The target is the nucleoid-associated protein Athe_1143 from Caldicellulosiruptor bescii.

Target sequence: MAKNKFPGLGGGFNINQLQKQARKMQEEIEKLQEELNQREIEVSSGGGAVKVVINGKKEIKSIQILPEVVDPEDVETLQDLIVACVNEAIRKVDKMVEEEMQKVTGFGIPGLF

Starting antibody Fv, with heavy (HC) and light (LC) chains each numbered sequentially: VH: QVQLQESGPGLVKPSETLSLTCTVSGFFGRVYWYHWVRQAPGKGLEWLGVIYRDGNTYYNTPFTSRLTISVDTSKNQFSLKLSSVTAADTAVYYCARQFFYNGLHWGQGTLVTVSS VL: EIVLTQSPDFQSVTPKEKVTITCRASQSIDIFLHWYQQKPDQSPKLLIKHASKLESGIPSRFSGSGSGTDFTLTINSLEAEDAATYYCQQQNVIPATFGQGTKLEIK

Here is the predicted structure of the unmutated complex.
């Protein structure tokens, strides 16, 4: 049973090669992170009643609300739709970043398996 | 913005098991590593171990027989158990998160005192 | 295991002065050396990652340099709030290790 097996960093043997691989991977990850920071996705709730555009830094770029869901006598429904849309947008950004980062590392991070 | 919060009993009797939980607010992703580090009063930082979201662990050599780190992905939590504690295990315990080869982002820490 | 040795252990410093703290690794860790600041009764805070890269939100008076085995943290114009203990750290080789710390106090 290998309790102290590292995810790819060997204890002293081939350490220079592992460090070179880690540096190259870190550079690739930094480039991808810059691209993802600018990448935008659109999320909607209520069948399109609310649409949110968010980027990889989790900056909300726009919120679009259909006039049909703006009812002064039912503000709570509009608030719920906005909250749902924003929360889903944040979740999808987190998932996007994780999935894109895994593509760069393949099935593991060199030096981290 | 991620936050990490340690929780657990602040007082543990000698020979018992110290048990702490770290709750991660925000994204609890597979691209992160989760660490436990401790600091005895007036002393430096001592690394205890690391766990991935998938459950793989690595422990510092002095602790391999007493330390268990585990993860509960359904609760965005990871935990530490340190068995057979003595007064020497009195410390502030920190959880921390690492993204790839970046440095650590730390929780607030919780003092655990081992005393009769 | 990689041993990180900091110098000095302690320094009493005057505001506005330049402060230099060193960290020496027992074997090469390339650029994978990180610096943390710990103020009294607080958790450590990441200042510098990868030897020289300033973490977001950290004042520009902090800087780091070095690669291989010899690393330096510099505070170019010390402010009173910089009184703290500073640690270097590596986690490129398991087990992760910290330097013993450098405590800065204000005169």
């Amino acid at each position: 049973m290998a309790k102290n097996k590292f995810p790819g960093l060997g204890g002293g043997f081939n350490i220079n090669q592992l460090q070179k691989q880690a540096r190259k991977m870190q550079e690739e990850i930094e480039k991808l992170q810059e691209e993802l920071n600018q990448r935008e996705i659109e999320v909607s709730s209520g069948g399109g009643a609310v649409k949110v555009v968010i980027n990889g830094k989790k900056e909300i770029k726009s919120i679009q609300i259909l006039p049909e869901v703006v009812d002064p006598e039912d503000v709570e429904t509009l608030q719920d739709l906005i909250v749902a849309c924003v929360n889903e947008a944040i979740r999808k950004v987190d998932k996007m970043v994780e999935e894109e980062m895994q593509k760069v590392t393949g099935f593991g991070i060199p030096g981290l398996f | 913005q991620v936050q990490l919060q340690e929780s657990g009993p602040g007082l543990v009797k000698p020979s018992e098991t110290l048990s702490l939980t770290c709750t991660v607010s925000g994204f609890f992703g597979r691209v992160y590593w989760y660490h436990w580090v401790r600091q005895a009063p007036g002393k430096g930082l001592e690394w205890l171990g690391v766990i991935y979201r998938d459950g793989n662990t690595y422990y510092n050599t002095p602790f391999t027989s007493r330390l268990t780190i585990s993860v509960d992905t359904s609760k965005n939590q990871f935990s530490l158990k340190l068995s057979s504690v003595t007064a020497a295990d009195t410390a502030v315990y920190y959880c921390a998160r690492q993204f790839f080869y970046n440095g650590l982002h730390w929780g607030q820490g919780t003092l655990v005192t081992v005393s009769s | 295991e990689i041993v990180l040795t900091q110098s000095p252990d302690f320094q009493s410093v005057t505001p506005k002065e330049k402060v230099t703290i060193t960290c020496r690794a027992s074997q090469s860790i390339d650029i994978f050396l990180h610096w943390y600041q710990q103020k009294p009764d607080q958790s450590p805070k990441l200042l510098i990652k990868h030897a020289s890269k300033l973490e977001s939100g950290i004042p520009s008076r902090f800087s780091g340099s070095g690669s291989g085995t010899d690393f330096t943290l510099t505070i170019n114009s010390l402010e009173a709030e910089d009184a703290a203990t500073y640690y270097c750290q590596q986690q490129n080789v398991i087990p992760a290790t910290f330097g013993q710390g450098t405590k800065l106090e204000i005169k």

Every structure here, and every verdict on whether a mutation helps binding, is computed rather than measured.

## Design 1: LC D30G/I31L

In CDR-L1, LC Asp30 forms a salt bridge with target Arg23 and rests against target Gln19, while LC Ile31 leans on the same arginine. Honestly, the D30G/I31L mutant looks like a step backward in the predictions. No reliable binding pose emerges. Losing the charge pair is a plausible cause, though neither mutation is tested alone.

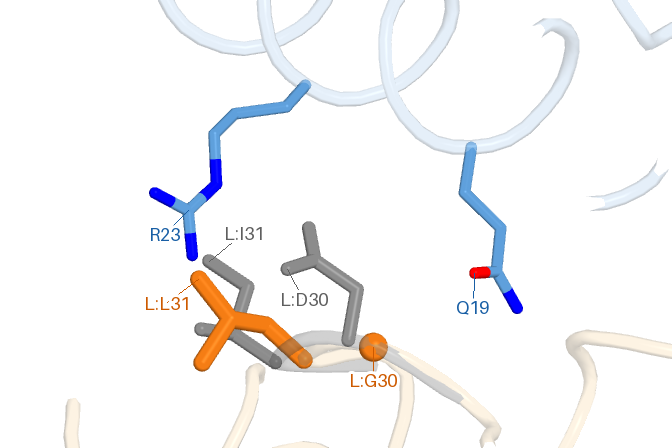
LC D30G/I31L overlaid on the earlier pose, with old side chains gray, new ones orange, and target Gln19 and Arg23 blue. Here and below, any dashes link polar atoms that lie close in one sampled model; a bond that most other predictions lack is treated as absent in the text.

## Design 2: HC G29M

HC Gly29, in CDR-H1, only grazes target Glu98. With G29M, the complex is predicted to form less readily. The antibody cannot be placed with confidence, perhaps because this loop needs glycine's small size or backbone freedom.

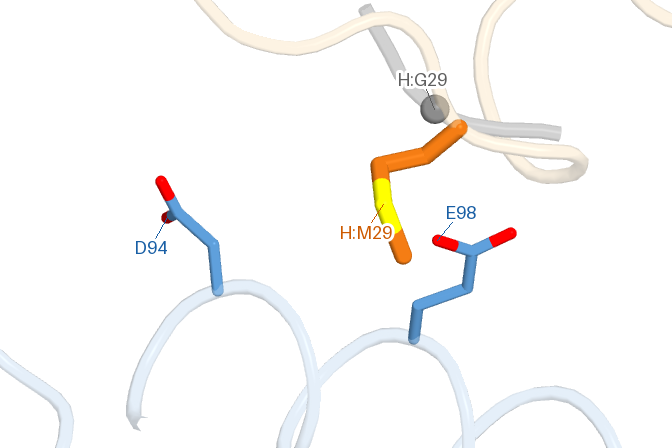
HC G29M overlaid on the earlier pose, near target Asp94 and Glu98.

## Design 3: HC N102Q

HC Asn102, in CDR-H3, hydrogen-bonds to target Gln26. If N102Q is made, predicted binding is poorer. There is no dependable pose to inspect, but glutamine's extra methylene may carry the amide past its partner.

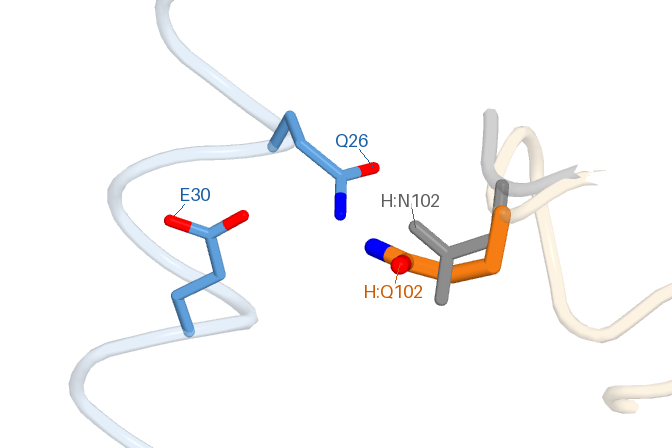
HC N102Q overlaid on the earlier pose, near target Gln26 and Glu30.

## Design 4: HC Y58K

HC Tyr58, in CDR-H2, lies against Asn4 in the target's N-terminal loop. The Y58K mutant looks like a computed improvement, and it replaces the starting antibody as the current lead.

The lysine itself just brushes target Leu112, but the pose shifts. HC Trp33 and His35 now meet target Phe113, and HC Arg30 gains a salt bridge to target Glu98, while HC Tyr101 stops packing against target Gln26. The benefit probably comes from this rearrangement more than from any lysine contact.

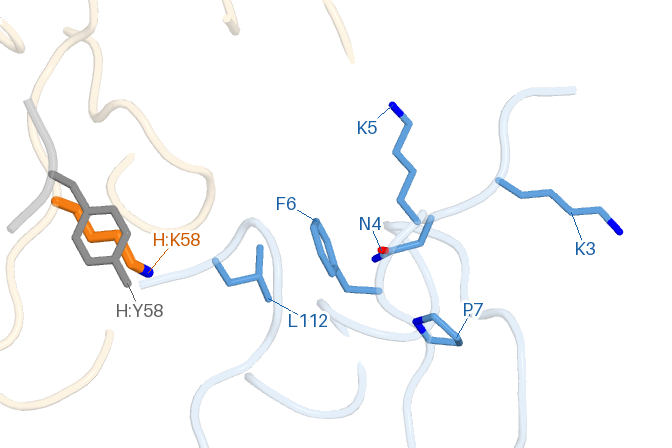
HC Y58K with target Lys3 through Pro7 and Leu112.

## Design 5: LC S28G/F32T

In CDR-L1, the backbone of LC Ser28 hydrogen-bonds to target Gln19, and LC Phe32 covers target Ala22 and Arg23. After S28G/F32T, the complex is expected to form far less readily. Its geometry is uncertain. Threonine probably cannot cover the helix as an aromatic ring does, and glycine may also loosen the loop.

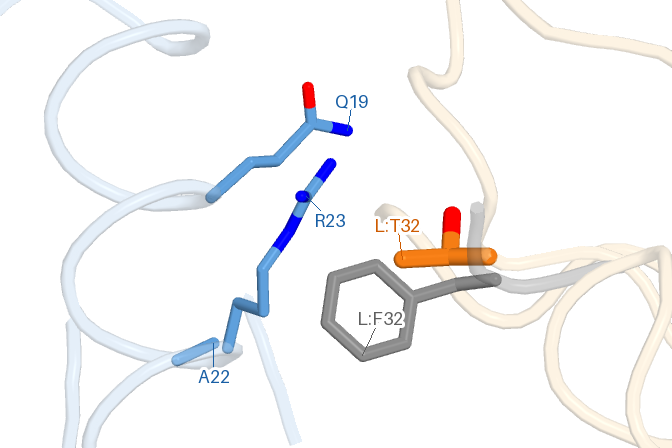
LC F32T overlaid on the earlier pose, near target Gln19, Ala22 and Arg23.

## Design 6: LC I94L

LC Ile94, in CDR-L3, touches target Leu112 and Phe113 and shares a backbone hydrogen bond with target Gly111. With I94L, modelled binding is weaker.

Leucine keeps only the contact with target Phe113. The salt bridge from HC Arg30 also disappears, as does a hydrogen bond from HC Tyr101 to the target Phe113 backbone. Moving the side chain's branch point seems to reseat the target's tail.

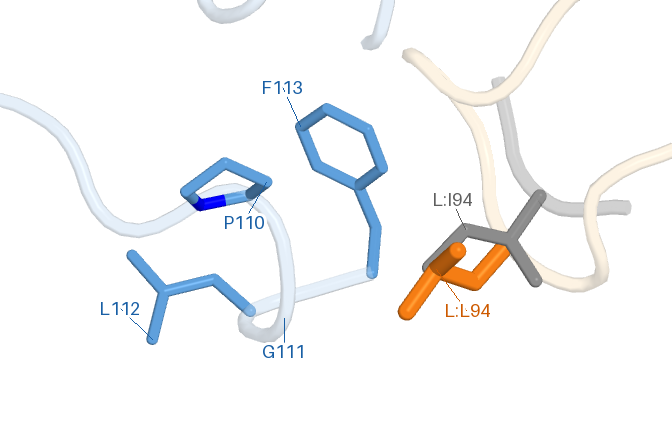
LC I94L with target Pro110 through Phe113.

## Design 7: LC D30G/F32S

LC Asp30 and Phe32 both engage target Arg23, one by charge and the other through its ring. The D30G/F32S mutant looks like a big step backward computationally, with no trustworthy pose. Both designs that replace LC Phe32 fare very poorly, which suggests the ring matters, although each carries a second mutation.

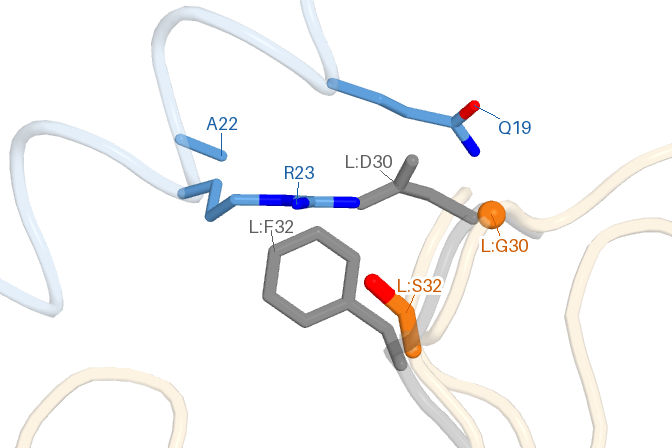
LC D30G/F32S overlaid on the earlier pose, near target Gln19, Ala22 and Arg23.

## Design 8: LC V93W

In the current lead, LC Val93 of CDR-L3 sits against target Leu112. Upon V93W, the modelled complex forms less readily. The new contacts cannot be assigned reliably, but tryptophan may be too bulky for a space that suits valine.

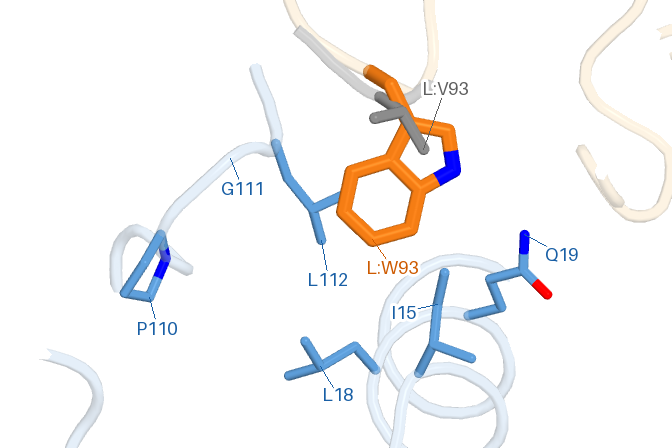
LC V93W with target Ile15, Leu18, Gln19 and Leu112.

## Design 9: HC F99W / LC I94N

HC Phe99, in CDR-H3, contacts target Ile29 and Gln33, while LC Ile94 holds the target's last three residues. If both mutations are made, binding is expected to be poorer. No convincing pose results. The larger ring could crowd the helix, or asparagine could sit poorly beside the hydrophobic tail, and this design cannot separate the two.

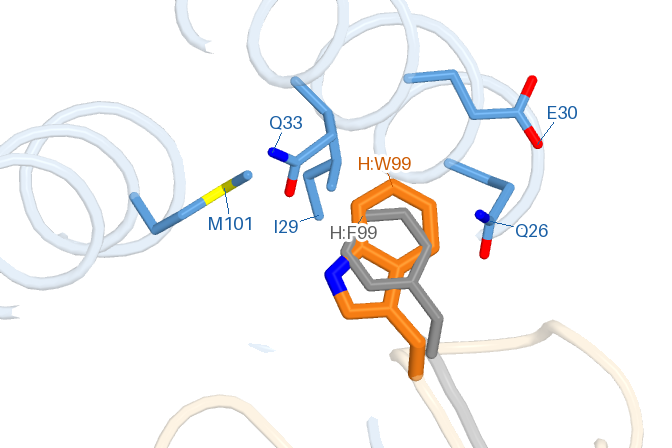
HC F99W with target Ile29, Gln33 and Met101.

## Design 10: LC S28D/N92L

LC Ser28 and Asn92 both hydrogen-bond to target Gln19. The asparagine, in CDR-L3, also touches target Leu112 and pairs backbones with target Phe113. Honestly, S28D/N92L looks like an improvement in predicted binding, and it becomes the current lead.

LC Asp28 hydrogen-bonds to target Gln19 through its side chain, while LC Leu92 nestles against target Gln19 and Leu112. HC Arg30 and Phe100 pick up target Phe107, though HC Tyr101 and LC Ile94 give up some tail contact. A good hydrogen-bond acceptor and added nonpolar surface could each contribute.

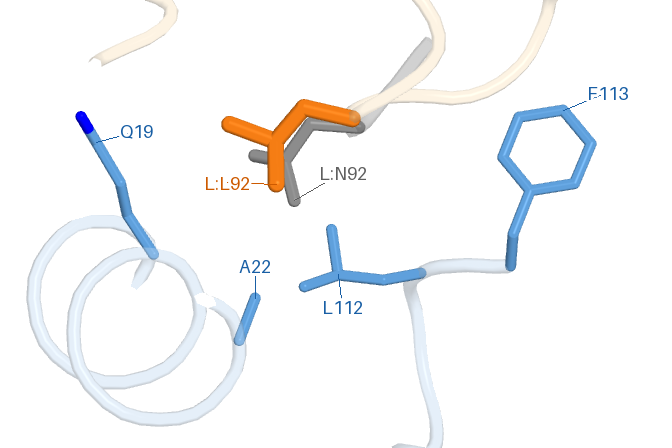
LC N92L with target Gln19, Ala22, Leu112 and Phe113.

## Design 11: HC V50I/Y101Q

HC Val50, in CDR-H2, touches target Phe113, and HC Tyr101, in CDR-H3, rests on target Ala22. With V50I/Y101Q, the complex is predicted to form less readily.

Isoleucine still reaches target Phe113, but HC His35 and Tyr52 lose it, and the glutamine only skims target Ala22, Leu112 and Phe113. New contacts elsewhere, including HC Trp33 with target Phe107, apparently cannot offset the lost aromatic packing. Either mutation could be responsible.

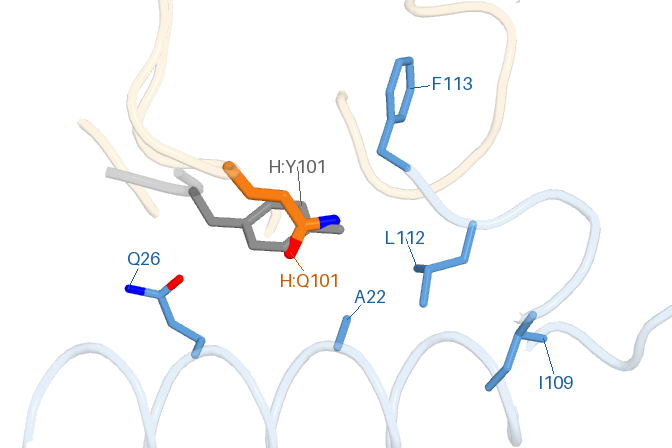
HC Y101Q with target Ala22, Leu112 and Phe113.

## Design 12: HC G29R

HC Gly29 still makes only glancing contact with target Glu98. If G29R is made, computed binding is far poorer.

Despite the acidic residues nearby, arginine finds no salt bridge and scarcely reaches target Val97. Some contacts with target Phe113 return, but HC Phe27, Arg30 and Phe100 lose target Glu98, Phe107 and Met101, respectively. Together with G29M, this suggests that a long side chain here disturbs its neighbors.

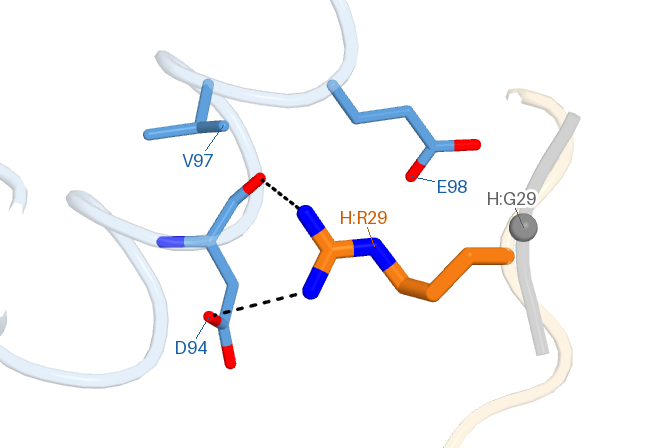
HC G29R with target Asp94, Val97 and Glu98.

## Design 13: HC F99Y

HC Phe99 now lies against target Ile29 and Met101. The F99Y mutant looks like a step forward in the predictions and takes over as the current lead.

Tyrosine instead presses against target Gln33 and hydrogen-bonds to it, while HC Val31 gains contact with target Phe107. The hydroxyl likely gives the ring a polar partner without tryptophan's bulk.

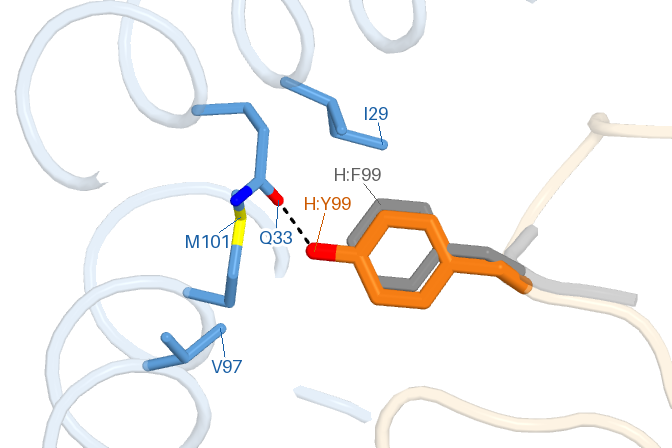
HC F99Y with target Ile29, Gln33, Val97 and Met101.

## Design 14: HC K58Y / LC I94G

HC Lys58 hardly reaches target Ile109, and LC Ile94 touches target Phe113. With both mutations, the modelled complex forms more readily, making this the current lead.

The restored tyrosine meets target Asn4 and Phe6, while the glycine has no lasting contact. The HC Tyr59 backbone bonds to target Asn4, and HC Trp33 and Phe100 gain target Ile109, although HC Tyr52 and LC Leu92 each lose a contact. Since lysine beat tyrosine earlier, the preference at HC 58 seems to depend on the surrounding sequence. Glycine may give the tail room, but its effect is not isolated.

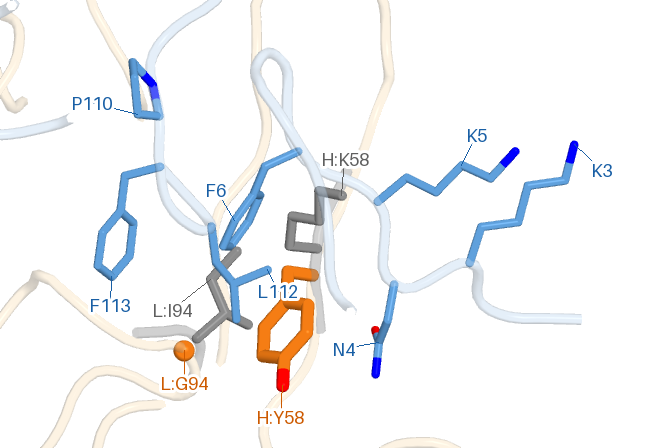
HC K58Y / LC I94G with target Asn4, Phe6, Leu112 and Phe113.

## Design 15: HC F27K / LC K53R

HC Phe27, in CDR-H1, lies across target Asp94, Lys95 and Glu98. LC Lys53, in CDR-L2, forms a salt bridge with target Glu30. If both are mutated, binding is predicted to be much poorer.

Arginine keeps that bridge, but HC Lys27 finds no stable partner. Despite new polar contacts elsewhere, HC Val31, Tyr99 and Tyr101 all lose packing. The missing ring is the likelier cause, since even charged helix residues offer carbon-rich stems to lie against, but the mutations are only tested together.

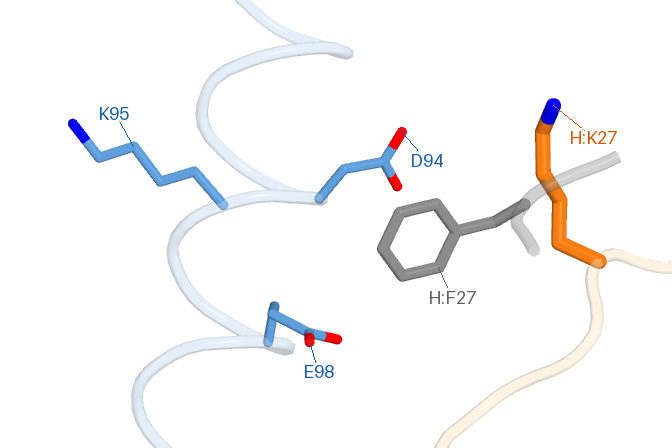
HC F27K with target Asp94, Lys95 and Glu98.

## What this target wants

Design 14 is the best overall and is predicted to be far better than the start. It carries HC F99Y and LC S28D/N92L/I94G, with HC 58 back at tyrosine.

Final sequence: VH: QVQLQESGPGLVKPSETLSLTCTVSGFFGRVYWYHWVRQAPGKGLEWLGVIYRDGNTYYNTPFTSRLTISVDTSKNQFSLKLSSVTAADTAVYYCARQYFYNGLHWGQGTLVTVSS VL: EIVLTQSPDFQSVTPKEKVTITCRASQDIDIFLHWYQQKPDQSPKLLIKHASKLESGIPSRFSGSGSGTDFTLTINSLEAEDAATYYCQQQLVGPATFGQGTKLEIK

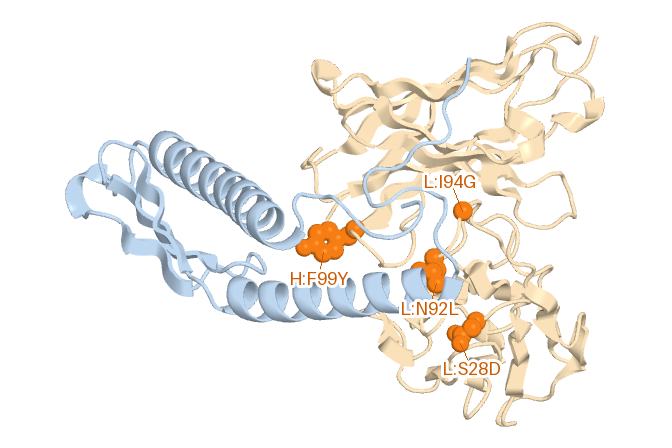
The final complex, with the target pale blue, the antibody pale orange and side chains that differ from the start as orange spheres.

The predictions favor aromatic rings along the target's helices: HC Phe27 near target Glu98, HC Phe100 and Tyr101 on the hydrophobic surface around target Ile29, and LC Phe32 over target Ala22 and Arg23. Around these, they favor matched polar partners, with LC Asp28, Asp30 and Lys53 facing target Gln19, Arg23 and Glu30, and HC Tyr99 facing target Gln33. Medium-sized nonpolar side chains suit LC 92 and 93. In the best model, HC Tyr58 holds the target's N-terminal loop, while both chains enclose target Phe113.

They disfavor long side chains at HC 29, glutamine at HC 102, tryptophan at LC 93 and leucine at LC 94, along with designs that strip the helix-facing rings or LC Asp30.